# A nanobody against a RelE/ParE family toxin

Our target is a type II toxin-antitoxin system RelE/ParE family toxin from Sphingobacteriaceae.

Target sequence: MNHILRYSPDAETDLDEIDEYYTDISSSVVKNFFKEFFETIAFIEQDPKLFQVRYRGIRIAPMYRYPYGIHYIHNQNSITILRVLHTKRYFK

Starting nanobody, numbered sequentially like the target: QVQLQESGGGLVQAGGSLRLSCTYSGQTDDIYALGWFRQAPGKERETVATIAWSYGRTQYADAVKGRFTISRDNAKDTVYLEMNSLKPEDTAVYYCASYNFLSYRSVTKNWGQGTQVTVSS

Every structure here, and every verdict on whether binding rises, falls or holds, is computed rather than measured.

## CDR1 and CDR3 around the target's F38

We begin with D30→E/Y32→L/R57→Q/F101→D, a variant that loses to the starting design on predicted affinity. It has no reliable docked position, so we can only read the old contacts. The binder's Y32, in CDR1, lies against the target's K35, F38 and E39, while F101, in CDR3, covers the target's K31, F34, K35 and F38. Burying an aspartate there is plausibly costly, but we cannot separate the four replacements.

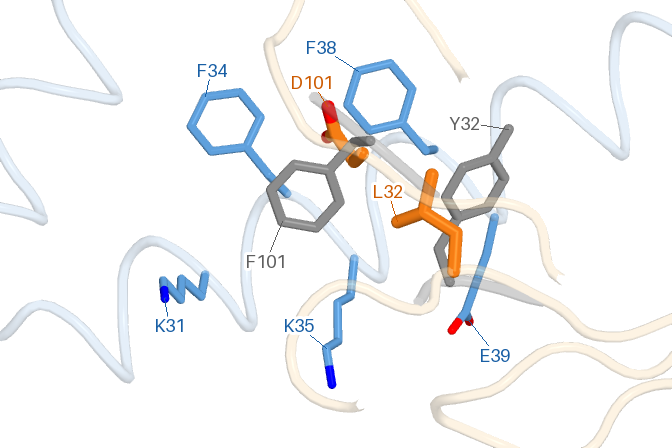
Y32→L and F101→D laid onto the earlier pose, with old side chains gray, new ones orange and the target's K31, F34, K35, F38 and E39 blue. Throughout, dashed lines are the polar contacts of just the one model drawn; the text counts only contacts that most of the models share.

For the Y32→K/W53→F/S54→D/F101→L variant, the modelled interface binds worse. Again its placement is uncertain. Besides removing the same two rings, it puts an acid at CDR2's S54, which was hydrogen-bonded to the target's E39. Repulsion may contribute.

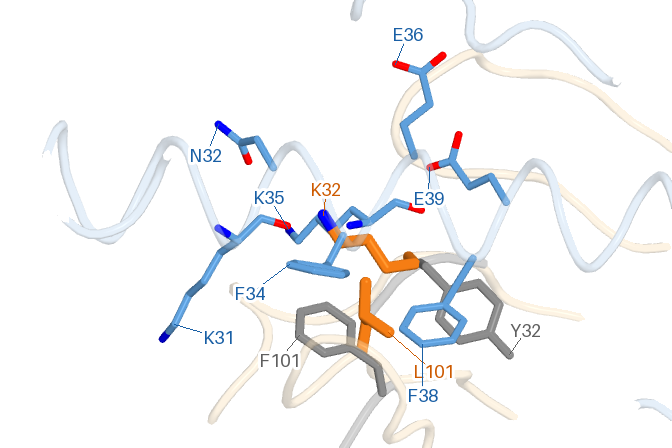
F101→L and Y32→K laid onto the earlier pose, near target residues including F34, K35, F38 and E39.

Predicted binding by Y32→G/F101→Y trails that of the best design so far, still our starting nanobody. No convincing complex emerges. Glycine removes a side chain from the target's F38, and tyrosine brings a hydroxyl to a largely nonpolar patch. Either could be responsible.

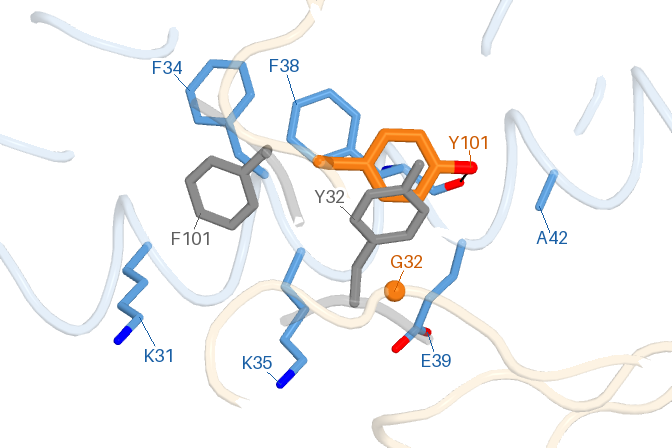
F101→Y and Y32→G beside target residues including F34, K35, F38 and E39.

## CDR1 and CDR2 along the helix from K31 to Q46

After Q59→F, the binder shows a predicted gain in affinity. This CDR2 glutamine rested against the target's F43 and Q46, and phenylalanine keeps both while reaching D47. A ring probably suits the exposed F43 better than a polar amide does. The binder's T50 also engages F43 and Q46, and its D30 forms a salt bridge with the target's K31, although W53 leaves the target's K35. We carry F59 forward.

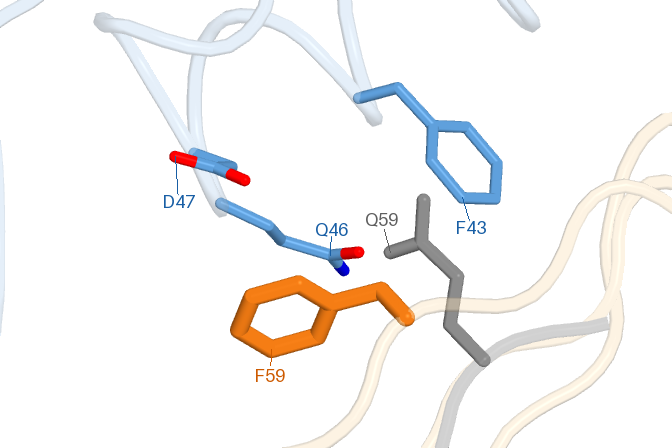
Q59→F with the target's F43, Q46 and D47.

The D29→S variant shows essentially unchanged binding in the prediction. This CDR1 residue hydrogen-bonds to the target's K35 through its backbone, which serine does equally well, so the acid seems dispensable here. With nothing gained, D29 stays.

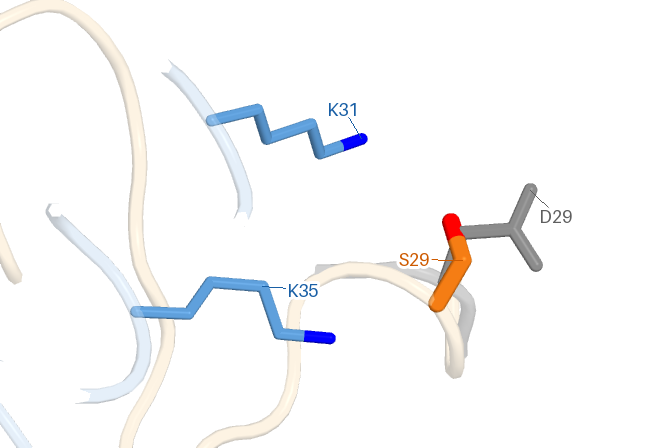
D29→S with the target's K31 and K35.

Against the best design so far, S54→R loses heavily on predicted affinity. Serine hydrogen-bonds to the target's E39 through both side chain and backbone, whereas the arginine variant cannot be placed with confidence. A positive charge near a glutamate sounds attractive, but with these neighbors there may be no room for so long a side chain.

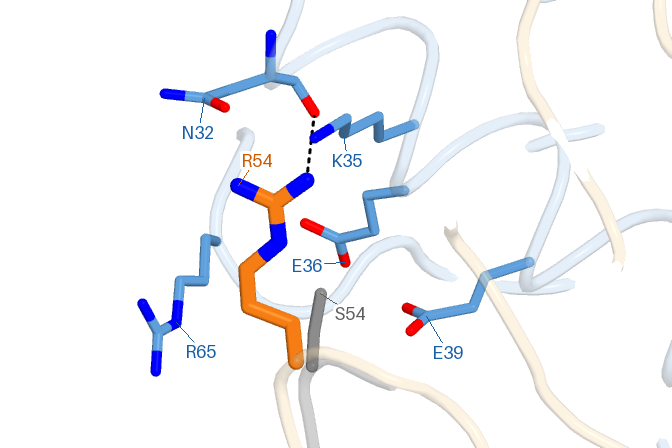
S54→R with the target's N32, K35, E36, E39 and R65.

## CDR2 near E39 and CDR3 near D16

For D30→N/A52→H/S54→R/Y104→W, the interface is predicted to bind better. Notice that the same arginine is present, but now the pose shifts, and it lies along the target's N32, K35 and E36. H52 meets the target's E39 and A42, while N30 gives up the salt bridge to K31.

In CDR3, W104 keeps tyrosine's hydrogen bond to the target's D16 and its contact with F34, leaves D19, and spreads onto Y7, E12 and L15. The larger ring plausibly buries more surface, though no replacement can take sole credit. All four go forward, and we learn that a residue harmful alone can belong to a better combination.

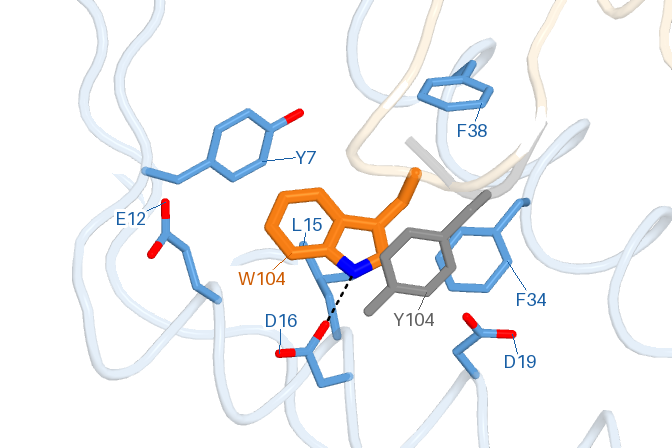
Y104→W among target residues including Y7, E12, L15, D16 and F34.

Predicted binding by G56→D/L102→S surpasses that of the best design so far. In CDR2, G56 only grazed the target's E39, and D56 makes no lasting contact. Position 102, in CDR3, makes none before or after. The binder's R54 even loses the target's K35 and E36, so the contacts do not explain the gain. We keep both replacements.

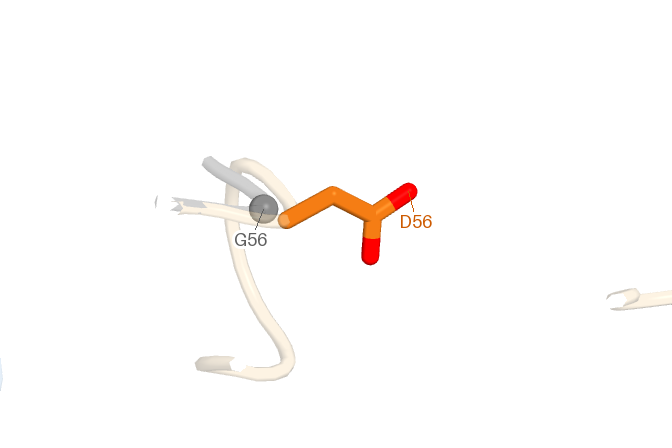
G56→D, with no target residue close enough to be drawn.

After I31→P/R54→I/F59→M/R105→P, we see a large predicted loss in affinity. The model finds no dependable binding position. The variant removes the ring at 59 and the salt bridge from the binder's R105 to the target's D16, and its prolines could distort CDR1 and CDR3. The blame cannot be divided.

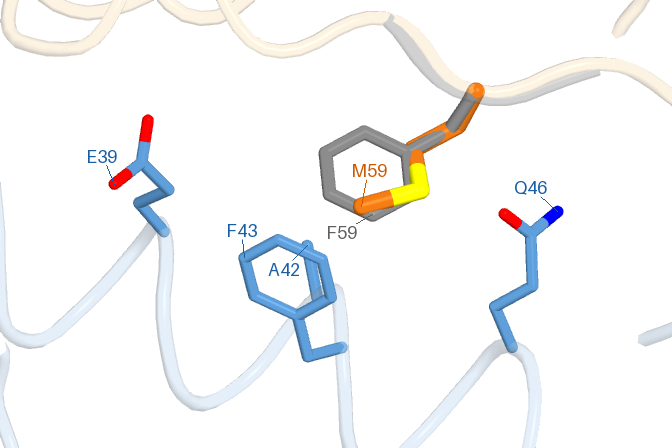
F59→M laid onto the earlier pose, beside the target's E39, A42, F43 and Q46.

The F59→A variant shows reduced binding in the prediction. Phenylalanine by now spans the target's A42, F43 and Q46, but alanine reaches only Q46, and the binder's H52 also loses A42. New backbone hydrogen bonds from CDR2 to the target's E39 evidently do not compensate, which supports the value of covering F43 with a ring.

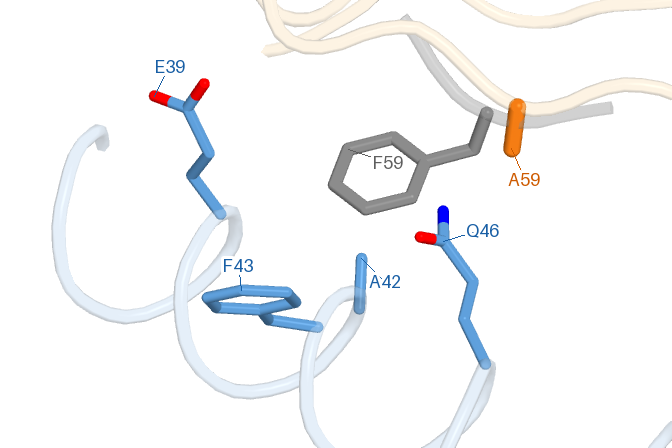
F59→A with the target's E39, A42, F43 and Q46.

## The surface from F34 to F43

Against the best design so far, F101→P loses by a wide margin on predicted affinity. The variant has no trustworthy pose. Proline cannot match the ring's reach across the target's K31, F34, K35 and F38, and it restricts the backbone, so both packing and CDR3 shape may suffer.

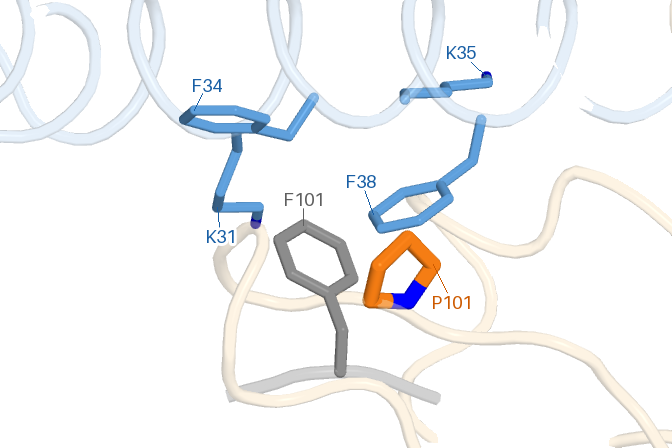
F101→P with the target's K31, F34, K35 and F38.

For N30→L/I31→V/F59→Y/F101→W, the modelled interface binds far worse. In CDR1, L30 gains the target's K31 and V31 makes a backbone hydrogen bond to K35. But W101 loses that lysine, as do the binder's D29 and Y32, and Y59 holds only the target's Q46. The binder's R54 also approaches the like-charged R65 of the target. Staying aromatic does not guarantee a fit, although no single cause is isolated.

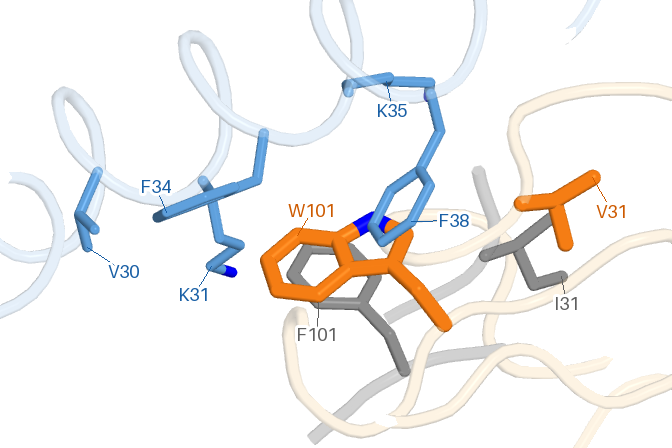
F101→W and I31→V near target residues including K31, F34, K35 and F38.

Predicted binding by H52→A/F59→Q/N100→S/V107→P falls far behind that of the best design so far. In CDR3, position 100 remains without a stable contact, and P107 touches the target's F38 as valine did. The clearer difference is in CDR2, where both 52 and 59 return to their original residues and lose the target's A42. That thinner coverage is a likely contributor.

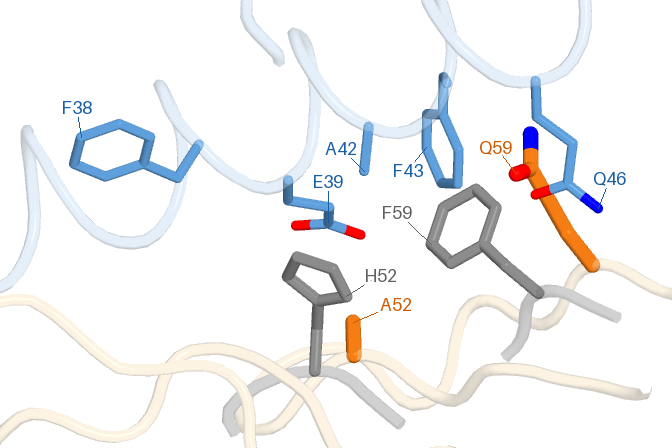
F59→Q and H52→A with the target's F38, E39, A42, F43 and Q46.

After W53→V, the binder is expected to gain affinity. Both side chains merely brush the target's K35. The neighboring R54 regains that lysine, while the binder's D29 loses a salt bridge to the target's K31. Perhaps shedding a bulky, little-used ring lets CDR2 settle, though the contacts offer only a hint. V53 is carried forward.

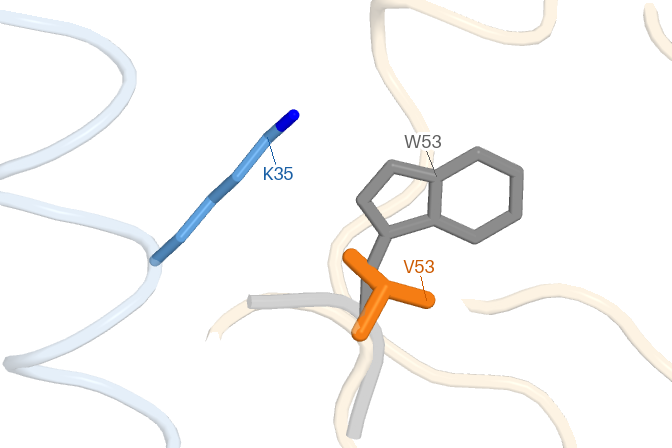
W53→V with the target's K35.

The F101→Q variant shows weaker predicted binding. Glutamine retains the target's F38 but loses K31, F34 and K35, and the binder's D29 loses its backbone hydrogen bond to K35. A flexible, polar side chain seems a poor match for a surface of aromatic rings and lysine hydrocarbon chains.

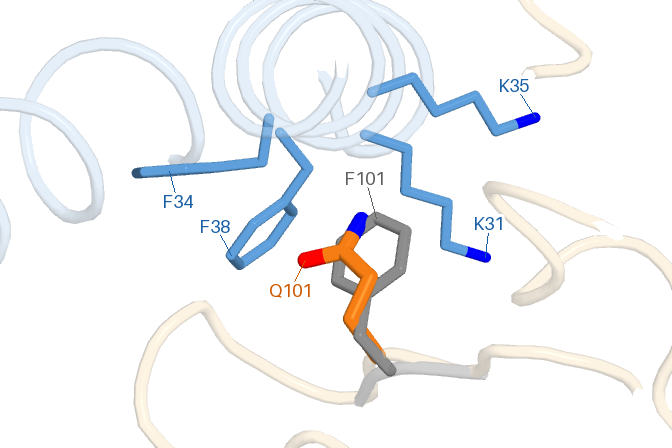
F101→Q with the target's K31, F34, K35 and F38.

Against the best design so far, H52→A/R54→S/D56→G/F59→Q loses badly on predicted affinity. These replacements restore four original CDR2 residues. A52 loses the target's F38 and A42, S54 trades N32 for E36, and G56 just skims E39. Q59 hydrogen-bonds to the target's Q46 but leaves A42 and F43. We can infer that the remodelled loop matters as a group, and that the new hydrogen bond does not make up for what is lost.

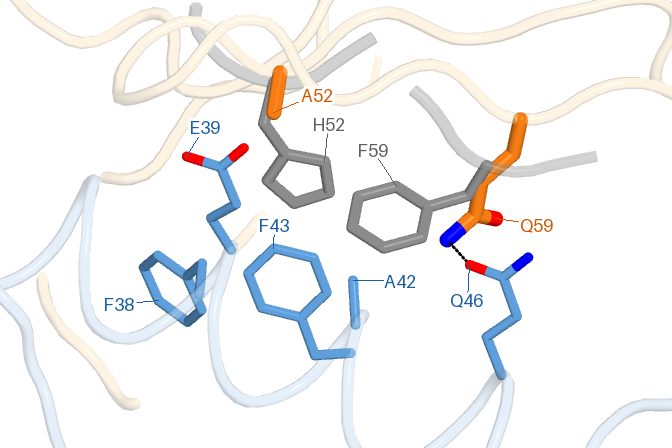
F59→Q and H52→A beside the target's F38, E39, A42, F43 and Q46.

For Y32→E, the interface is predicted to bind much worse. Tyrosine lies against the target's K35 and F38, and with glutamate the complex becomes uncertain. An acid might have paired with the lysine, but losing the ring probably matters more, since every variant lacking it has fared worse, whatever the new charge.

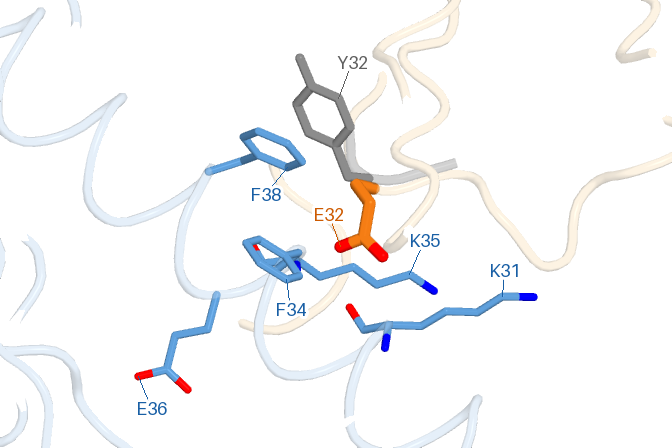
Y32→E laid onto the earlier pose, near the target's K31, F34, K35, E36 and F38.

## What this target wants from a binder

The best design overall carries D30→N/A52→H/W53→V/S54→R/G56→D/Q59→F/L102→S/Y104→W. Its interface is modelled with confidence, and it is predicted to bind far better than the starting nanobody.

Final sequence: QVQLQESGGGLVQAGGSLRLSCTYSGQTDNIYALGWFRQAPGKERETVATIHVRYDRTFYADAVKGRFTISRDNAKDTVYLEMNSLKPEDTAVYYCASYNFSSWRSVTKNWGQGTQVTVSS

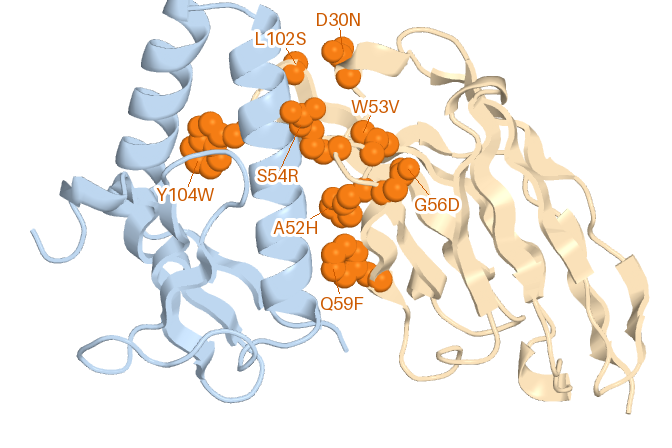
The final complex, with the target pale blue, the binder pale orange and side chains that differ from the start as orange spheres.

Above all, the predictions favor aromatic cover along the target's helix from K31 to Q46. On the binder, that means phenylalanine at 101 over the target's K31, F34, K35 and F38, tyrosine at 32 against K35 and F38, and phenylalanine at 59 over A42, F43 and Q46. Each has support from single replacements.

On the target's other contacted helix, they favor a large ring that can hydrogen-bond to D16, as the binder's W104 does, with R105 supplying a salt bridge. In CDR2, they favor H52 against the target's F38, E39 and A42, and R54 along N32 and K35. The evidence for these residues comes only from combinations. At the binder's position 53, compact valine is preferred to tryptophan, while 29 tolerates serine.

The predictions argue against trading the rings at 32, 59 or 101 for small, polar or charged side chains, against proline at 101, and against assuming that a larger ring will fit. They also warn against adding a charge just because its opposite lies nearby: arginine at 54 is favored only alongside other replacements and a shifted pose.